The target is an ATP-binding cassette domain-containing protein from Bacilli, and the binder is a nanobody (VHH).

Target sequence: MSIYLNNLQKKNKNIVLFNSLNFNIPNGLYRLVGKNGVGKSTLLKLISGLDTSYTGKIVISGKRCLYLDSYPIGISPFSIKENLEILFTTFSIVPNIIQWEKLESFFSGTLNTPYGKASLGTKMKLGLSLLFFDIWDVILIDETFSPIDTDSLQLIAEDLCIKSKKNDLSIIYVAHSLNNETLLTKSNILELQEGILSWKNTNLL

Starting nanobody: QVQLVESGGGLVQAGGSLRLSCAASGFTFPPYYMYWYRQAPGKEREWVAAINVGSSRIEYADSVKGRFTISRDNAKNTVYLQMNSLKPEDTAVYYCYVPDARLYWGQGTQVTVSA

Predicted structure:
């Protein structure tokens, strides 16, 4: 499983973000780094298929892509659990008992709280809960971790690391500030600078 | 290719009405839920209304309850928002949203309510 970028060209208004970008991203766990405004979110949207205004080719091994951004989603008067059930029904997910126990722990007992009264961190966990299910070929996470508490981020980190060892999944995330040791040590680093992707080794691997 | 296209926004006087439409294309089956959100300048995007595929579960934000009506036409994969008794506080960009793996949002349609 891999993501191929072939002669990728992308412009936003008068700014060229990518000019003939060629890159191969194998299966694995990747932290995408770069300055704000360099095109990190644009690159993730292009890979996800949310943004089709480009030239060149983006080829992905597999068809099921999850893209999570920084906007909370949910129906305010519904409980967190009711909002989860809408998402699970949408994707034909039927959590078993063990999966519901993991979700209960992940939400720290707030499943019966109305979404509109929940903290931002709890609201953002709604989409992140989809990570716990083995239905994705590509996972793209765009600043979704920022409001998440330490214990919940550790659950996500452990799950992503386990999934990334499979030969059939690519995970790319953007996290401006990251203090989770598991993700910092287990993630390969991709750097985006002036329309160029490169592999990086840093003391923060 | 999934697309969400909003229309029907505009400038209206307080107390007036507008009808927003969102055409959803590229789905194999009618979406299970369709939502309206709005975002006023300098504010967070907020949920306005939701409707399920059978139109049997319909919910509104308290601020619009009794004034706004959500409906859908599954044959056209289109959701509507009838907005009556509009107030200046309803001024915002209104977004159509379908929960899905890629968090599909429309481009938005501007609603401006003058005093």
């Amino acid at each position: 499983m891999s993501i191929y970028l072939n002669n990728l060209q992308k412009k936003n208004k008068n700014i060229v973000l990518f000019n003939s970008l060629n890159f191969n991203i194998p299966n694995g766990l990747y932290r995408l780094v770069g300055k704000n405004g360099v095109g990190k979110s644009t690159l993730l949207k292009l890979i996800s298929g949310l943004d089709t205004s480009y030239t060149g080719k983006i080829v992905i091994s597999g068809k099921r892509c999850l893209y999570l951004d920084s906007y909370p989603i949910g129906i305010s008067p519904f409980s967190i659990k009711e909002n989860l059930e809408i998402l699970f029904t949408t994707f034909s997910i039927v959590p078993n008992i063990i999966q519901w126990e993991k979700l209960e722990s992940f939400f720290s007992g707030t499943l019966n709280t109305p979404y509109g009264k929940a903290s931002l961190g709890t609201k953002m966990k709604l989409g992140l809960s989809l990570l716990f299910f083995d239905i994705w070929d590509v996972i793209l996470i765009d600043e979704t971790f920022s409001p998440i508490d330490t214990d919940s981020l550790q659950l996500i980190a452990e799950d992503l690391c386990i999934k990334s060892k499979k030969n059939d999944l690519s995970i790319i995330y953007v996290a401006h500030s990251l203090n989770n040791e598991t993700l910092l040590t287990k993630s390969n680093i991709l750097e985006l600078q002036e329309g160029i992707l490169s592999w990086k080794n840093t003391n923060l691997l | 290719q999934v697309q969400l296209v909003e229309s029907g926004g505009g400038l209206v006087q307080a107390g007036g009405s507008l009808r927003l439409s969102c055409a959803a294309s590229g789905f194999t089956f009618p979406p299970y839920y369709m939502y309206w959100y709005r975002q006023a300048p300098g504010k967070e995007r907020e949920w306005v209304a939701a409707i399920n595929v059978g139109s049997s579960r319909i919910e509104y934000a308290d601020s619009v309850k009794g004034r706004f009506t959500i409906s859908r036409d599954n044959a056209k994969n289109t959701v509507y928002l009838q907005m009556n008794s509009l107030k200046p506080e309803d001024t915002a960009v209104y977004y159509c949203y379908v929960p899905d793996a890629r968090l599909y949002w429309g481009q938005g349609t501007q609603v401006t309510v003058s005093a």

The site on the target spans a loop carrying Ile73, Ile75, Pro77 and Phe78, a helix bearing Ile86, Leu87 and Phe91, and a strand from Arg64 to Asp69, with Ser48, Leu50 and Lys63 nearby. Residues are numbered sequentially along each chain, not by an antibody scheme.

All structures here are computed, so read every effect on binding as a prediction. Each step makes replacements in the reference, the best design so far.

## Step 1: Tyr33 and Pro99

The binder's Tyr33, in CDR1, rests against target Ile75, Phe78 and Ile86, while Pro99, in CDR3, grazes Leu87 and Thr90. If the reference acquires Y33T+P99H, which way does binding move?

Sharply downward, most likely. The variant cannot be placed reliably on the target. Losing an aromatic ring from a hydrophobic patch is a plausible cause, though the histidine may contribute.

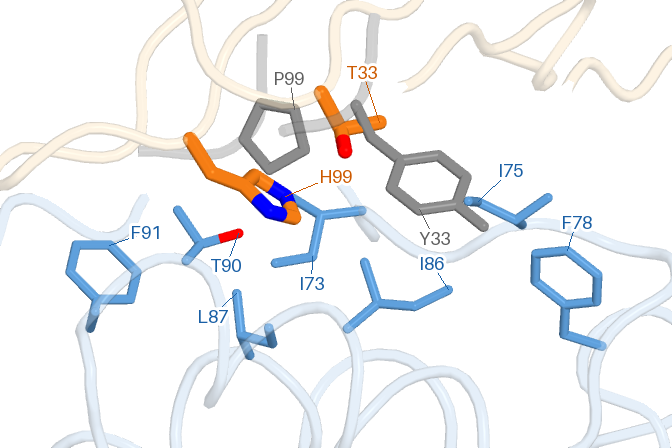
Y33T+P99H near target Ile75, Phe78, Ile86 and Thr90, with old side chains gray, new ones orange and target residues blue. Each close-up shows one of several predicted models, with close polar atoms joined by dashes; only those that persist from model to model count as bonds in the text.

## Step 2: Arg57 and Arg102

Binder Arg57, in CDR2, lies against target Phe78. Arg102, in CDR3, hydrogen-bonds to the target's Ser48 backbone and touches Leu50. Does R57D+R102Y favor or disfavor binding?

It is predicted to disfavor binding strongly, and no dependable complex emerges. Removing two arginines and adding an acid changes both charge and hydrogen bonding, but neither replacement can be singled out.

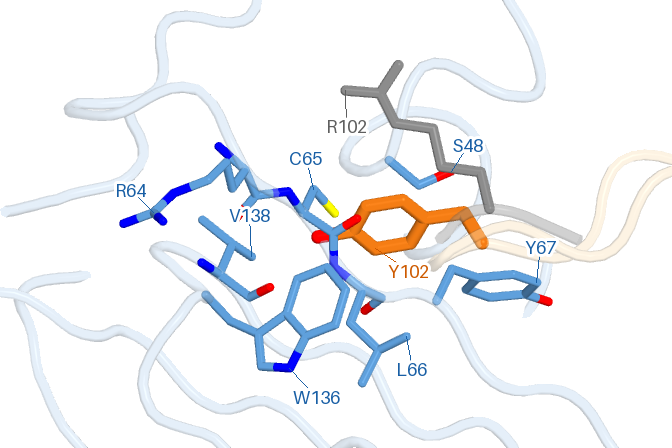
R102Y, with the variant overlaid on the reference's pose, near target Ser48, Arg64, Cys65 and Tyr67.

## Step 3: Glu59

Glu59, in the binder's CDR2, sits against target Pro77 and Phe78. Would E59R make the binder better?

Probably not; it looks far worse, with no clear binding mode. Arginine is longer and reverses the charge, so it may fit this loop poorly or repel the binder's nearby Arg57.

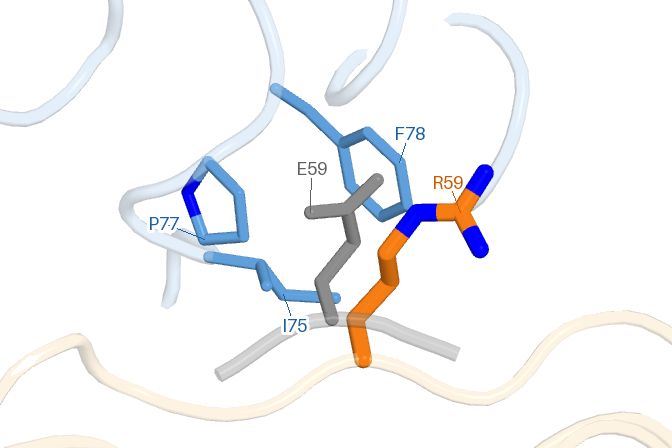
E59R beside target Ile75, Pro77 and Phe78.

## Step 4: Leu103

Leu103, in the binder's CDR3, contacts Leu68 on the target's strand. What happens to affinity when L103R is introduced?

Predicted affinity falls steeply, and the nanobody's placement becomes uncertain. The likely reason is the cost of burying a charge where two hydrophobic side chains meet.

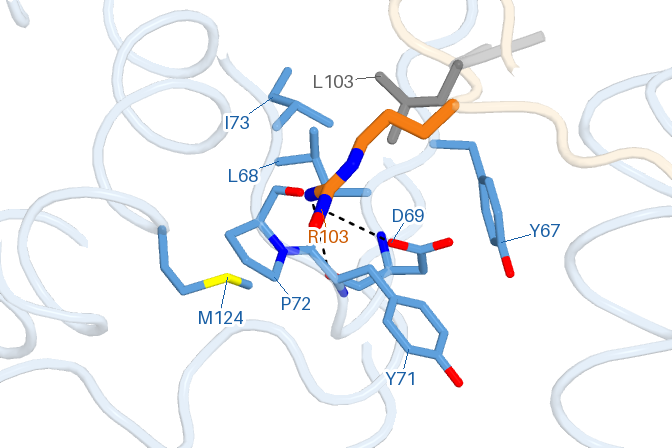
L103R near target Tyr67, Leu68, Asp69 and Ile73.

## Step 5: Tyr32

Tyr32, in the binder's CDR1, leans on Ile86 and Thr89 of the target's helix. Relative to the reference, would Y32N be expected to raise or lower binding?

Lower it, most likely, though less severely than the preceding replacements. The modeled complex is unreliable. Small, polar asparagine probably cannot cover the helix as the ring does.

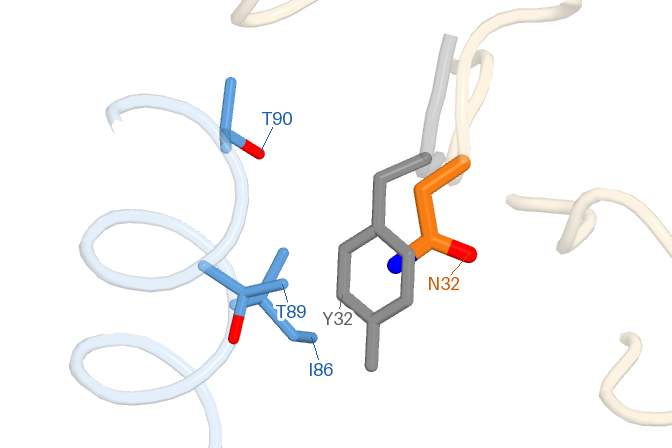
Y32N beside target Ile86, Thr89 and Thr90.

## Step 6: Tyr33 and Glu59

Binder Tyr33 and Glu59 share target Phe78, with the first also touching Ile75 and Ile86 and the second Pro77. Suppose the reference takes on Y33E+E59Y: where does binding go?

Far downward, in all likelihood, with no settled position on the target. A carboxylate at position 33 seems ill suited to such hydrophobic neighbors, although the new ring at 59 could also interfere.

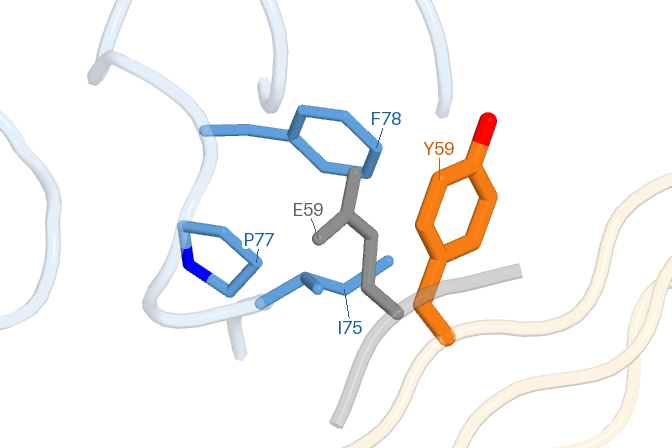
E59Y beside target Ile75, Pro77 and Phe78.

## Step 7: Glu59 and Leu103

The binder's Glu59 meets target Pro77 and Phe78, and its Leu103 meets target Leu68. Is binding favored or disfavored by E59F+L103I?

It is heavily disfavored in the prediction, which yields no trustworthy arrangement. Phenylalanine removes a charge and isoleucine branches closer to the backbone than leucine; either might spoil the fit, despite the hydrophobic surroundings.

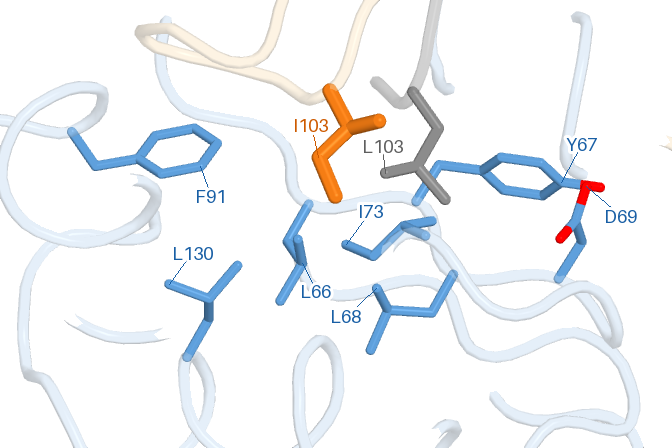
L103I near target Leu66, Leu68, Ile73 and Phe91.

## Step 8: Asp100

Asp100, in the binder's CDR3, only brushes target Thr90 and Phe91. Would D100A improve the binder?

Probably, yes, and by a lot. Alanine keeps the same light contacts, while binder Leu103 shifts from target Leu68 to Phe91. The gain may come from no longer stripping water from a carboxylate beside a nonpolar surface. This variant becomes the reference.

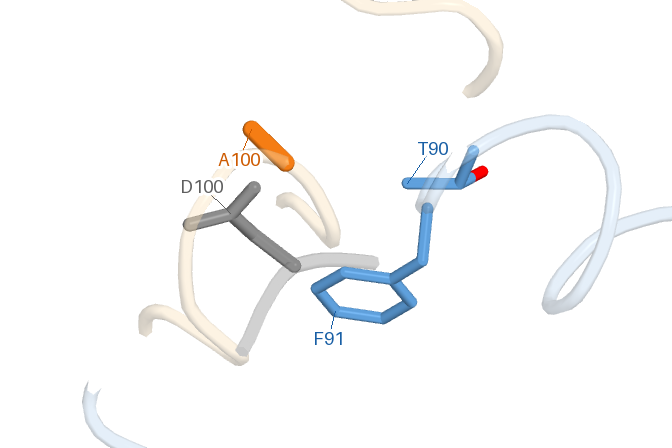
D100A beside target Thr90 and Phe91.

## Step 9: Arg102 and Leu103

Binder Arg102 hydrogen-bonds to the target's Ser48 backbone, and Leu103 now rests on target Phe91. How does affinity respond to R102H+L103V?

Computed affinity drops sharply, and the binding mode is unresolved. Both new side chains are shorter and may fail to reach their partners.

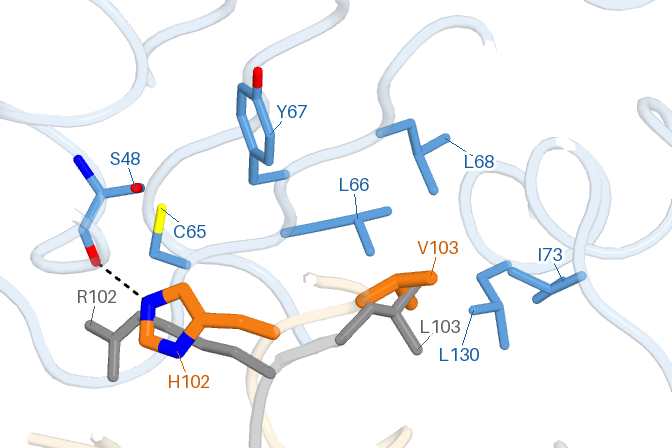
R102H+L103V near target Ser48, Cys65, Leu68 and Ile73.

## Step 10: Ala50 and Leu103

Ala50, in the binder's CDR2, touches target Ile75, while Leu103 contacts target Phe91. Should A50T+L103Y raise or lower binding relative to the reference?

Lower it greatly, most likely. No convincing complex forms in the model. Threonine might crowd Ile75, or tyrosine might bury its hydroxyl without a partner.

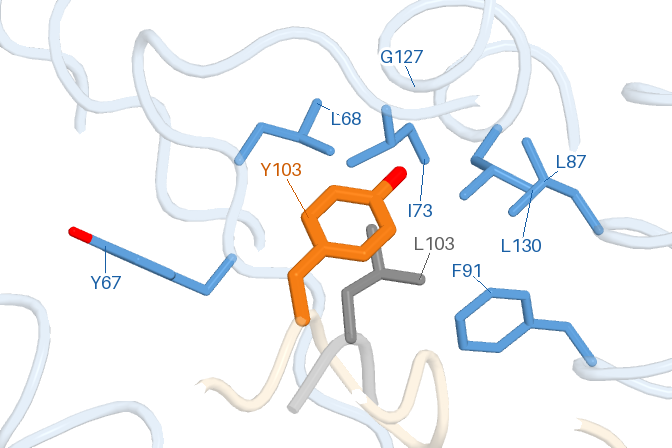
L103Y near target Ile73, Leu87, Phe91 and Leu130.

## Step 11: Arg102 and Leu103

The binder still holds the target's Ser48 backbone through Arg102, and target Phe91 through Leu103. If the reference acquires R102N+L103F, in which direction does binding move?

Upward, most likely. Asn102 touches target Leu50 and hydrogen-bonds to the Cys65 backbone. Phe103 nestles among target Leu66, Leu68, Ile73, Leu87, Phe91 and Leu130. Filling this hydrophobic pocket with a nonpolar ring is an attractive explanation, but the credit belongs to the pair. Both enter the reference.

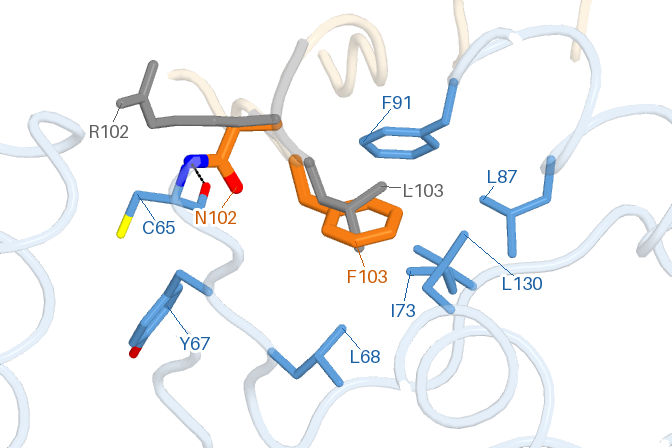
R102N+L103F near target Cys65, Leu68, Leu87, Phe91 and Leu130.

## Step 12: Ala101

Ala101, in the binder's CDR3, now makes only glancing contact with target Cys65 and Phe91. Does A101D favor or disfavor binding?

It favors binding, according to the model, and is carried forward. Aspartate skims the same residues plus target Trp136, contacts too faint to explain the gain.

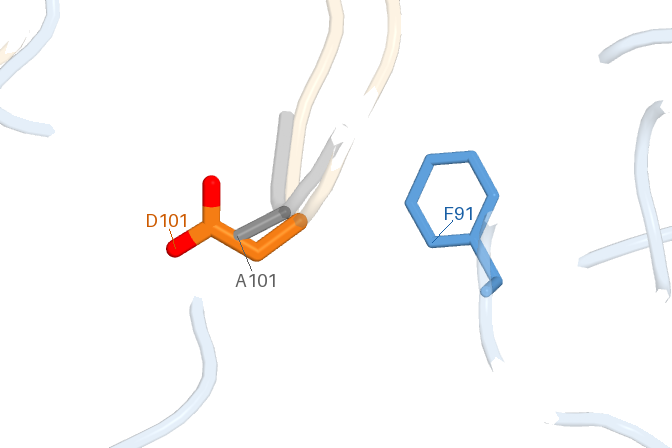
A101D beside target Phe91.

## Step 13: Tyr33 and Asp101

Binder Tyr33 covers target Ile75 and Ile86, while Asp101 lightly meets target Cys65, Phe91 and Trp136. Would Y33V+D101W make a better binder?

Probably not; it looks much worse and finds no reliable placement. Valine may be too short to stand in for the ring, and tryptophan trades a small acid for considerable bulk. Either could be responsible.

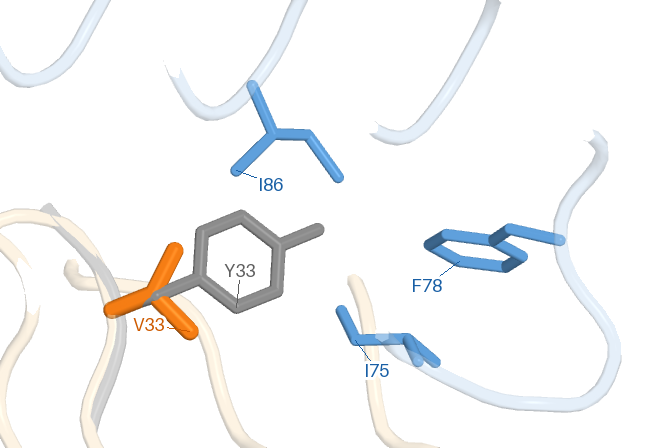
Y33V, with the variant overlaid on the reference's pose, near target Ile75, Phe78 and Ile86.

## Step 14: Tyr33

The binder's Tyr33 remains against target Ile75 and Ile86. What happens to affinity with Y33D alone?

Modeled affinity falls a long way. Asp33 makes no lasting contact, binder Tyr32 loses target Ile86 and Thr89, and binder Ala50 loses Ile75. A new salt bridge from binder Glu44 to target Lys123 does not compensate. The ring at 33 appears to support its neighbors' packing as well as its own.

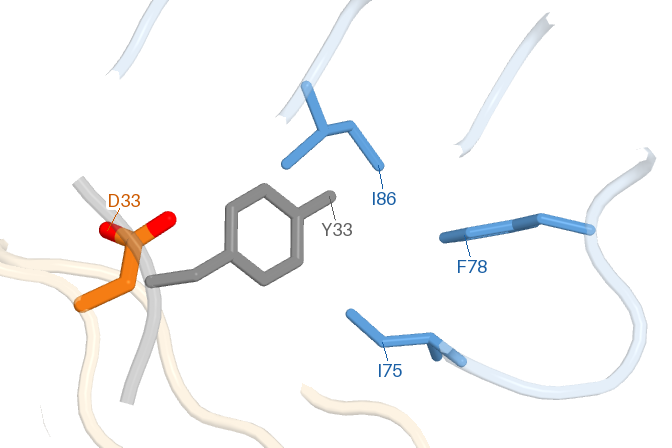
Y33D near target Ile75, Phe78 and Ile86.

## Step 15: Tyr97 and Asn102

In the binder's CDR3, Tyr97 lies against target Ile73, and Asn102 hydrogen-bonds to the backbone of target Cys65 and Tyr67. Would Y97M+N102R be expected to raise or lower binding?

Raise it, most likely, and the pair joins the reference. Met97 has no persistent target contact, while the restored Arg102 bonds to the backbone of target Ser48 and Lys63 and rests on Cys65. Binder Gln39 and Glu44 gain target Tyr71, and Tyr33 regains Phe78; binder Phe103 and Tyr104 give up Leu68 and Leu50, respectively. The nanobody seems to settle differently, through arginine's reach, the room left by tyrosine, or both.

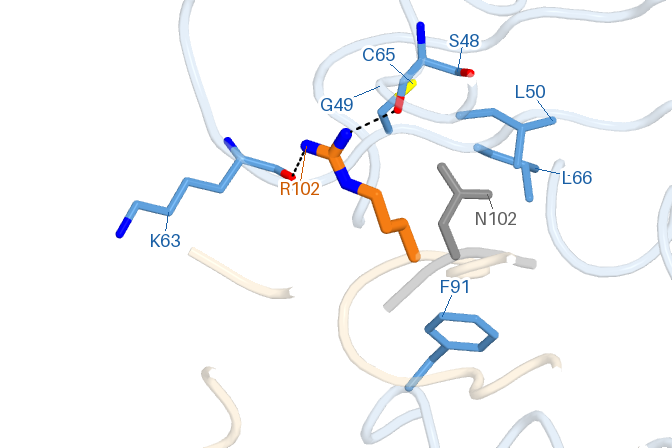
N102R near target Ser48, Leu50, Lys63 and Cys65.

## Step 16: Asp101

Binder Asp101 now sits at the fringe of target Lys63, Arg64, Cys65, Phe91 and Trp136. Were the reference to acquire D101N, which way would binding move?

Steeply downward, most likely, even though Asn101 gains a hydrogen bond to the target's Lys63 backbone. Asparagine is similar in size but neutral, which suggests that aspartate's attraction to Lys63 and Arg64 matters. That could also explain its advantage over alanine.

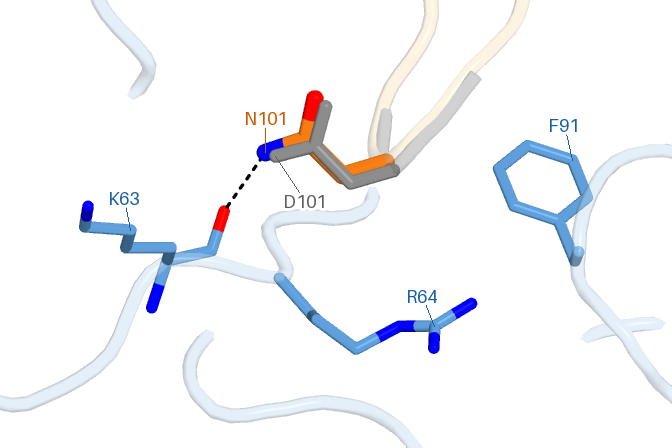
D101N beside target Lys63, Arg64 and Phe91.

## Step 17: Arg102

Binder Arg102 bonds to the backbone of target Ser48 and Lys63 and lies along Cys65. Does R102W work for or against binding?

It is expected to work strongly against it, leaving the complex ill defined. A rigid indole probably cannot reproduce the backbone hydrogen bonds available to arginine or, in a different arrangement, asparagine.

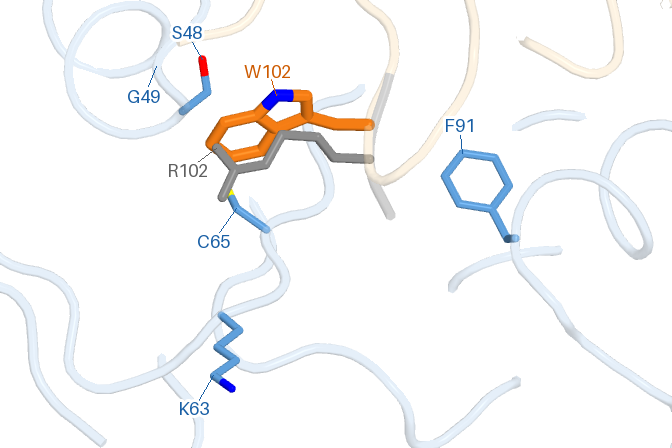
R102W near target Ser48, Lys63 and Cys65.

## Step 18: Tyr35 and Asp101

Tyr35, in the binder's CDR1, presses on target Ile75, while Asp101 loosely borders target Lys63, Arg64, Cys65, Phe91 and Trp136. Would Y35T+D101T make the binder better?

Probably not; it looks far worse. Thr35 has no stable contact, and Thr101 no longer reaches Lys63 or Arg64. Contacts shift elsewhere too: binder Phe103 regains target Leu68, but binder Arg45 loses a salt bridge with target Asp69. The missing ring and the missing charge may both contribute.

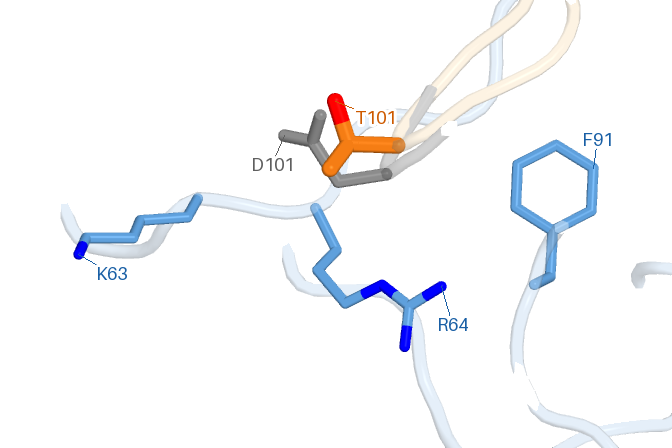
D101T near target Lys63, Arg64 and Phe91.

## The resulting design

The best design is the reference from step 15, predicted to bind far better than the start and with a confidently modeled interface. It carries Y97M+D100A+A101D+L103F, with position 102 back to arginine.

Final nanobody: QVQLVESGGGLVQAGGSLRLSCAASGFTFPPYYMYWYRQAPGKEREWVAAINVGSSRIEYADSVKGRFTISRDNAKNTVYLQMNSLKPEDTAVYYCMVPADRFYWGQGTQVTVSA

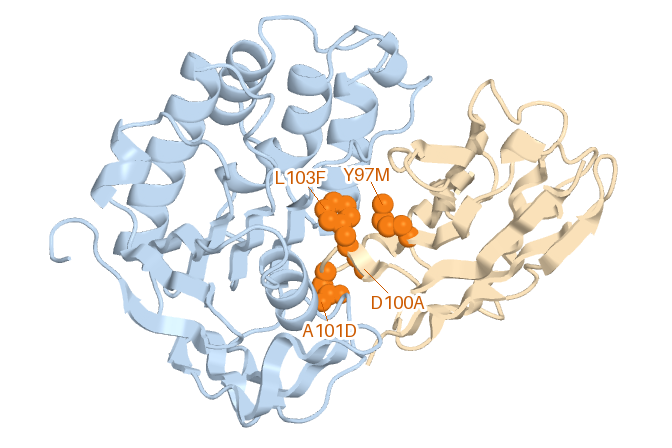
The whole final complex, with the target pale blue, the binder pale orange and the side chains of Y97M+D100A+A101D+L103F as orange spheres.

## What this target wants

The predictions favor aromatic coverage of the target's hydrophobic loop and helix. Binder Tyr33 covers Ile75, Phe78 and Ile86, and Tyr32 covers Ile86 and Thr89; a small polar or acidic substitute at either position hurts. Binder Tyr35, Trp47, Ala50, Arg57 and Glu59 complete this face, while framework Gln39, Glu44 and Arg45 meet the target around Asp69 and Tyr71.

In CDR3, the favored pattern is a small neutral residue at 100, an acid at 101 near target Lys63 and Arg64, a side chain at 102 that donates hydrogen bonds to the target backbone, and phenylalanine at 103 in the hydrophobic pocket. Support for Phe103 and Met97 comes only from paired replacements.

The models argue against arginine at binder positions 59 or 103, tryptophan at 102, and neutralizing 101. They also caution against judging by contacts alone: positions 100 and 101 hardly meet the target, yet single replacements at each have large predicted effects on binding.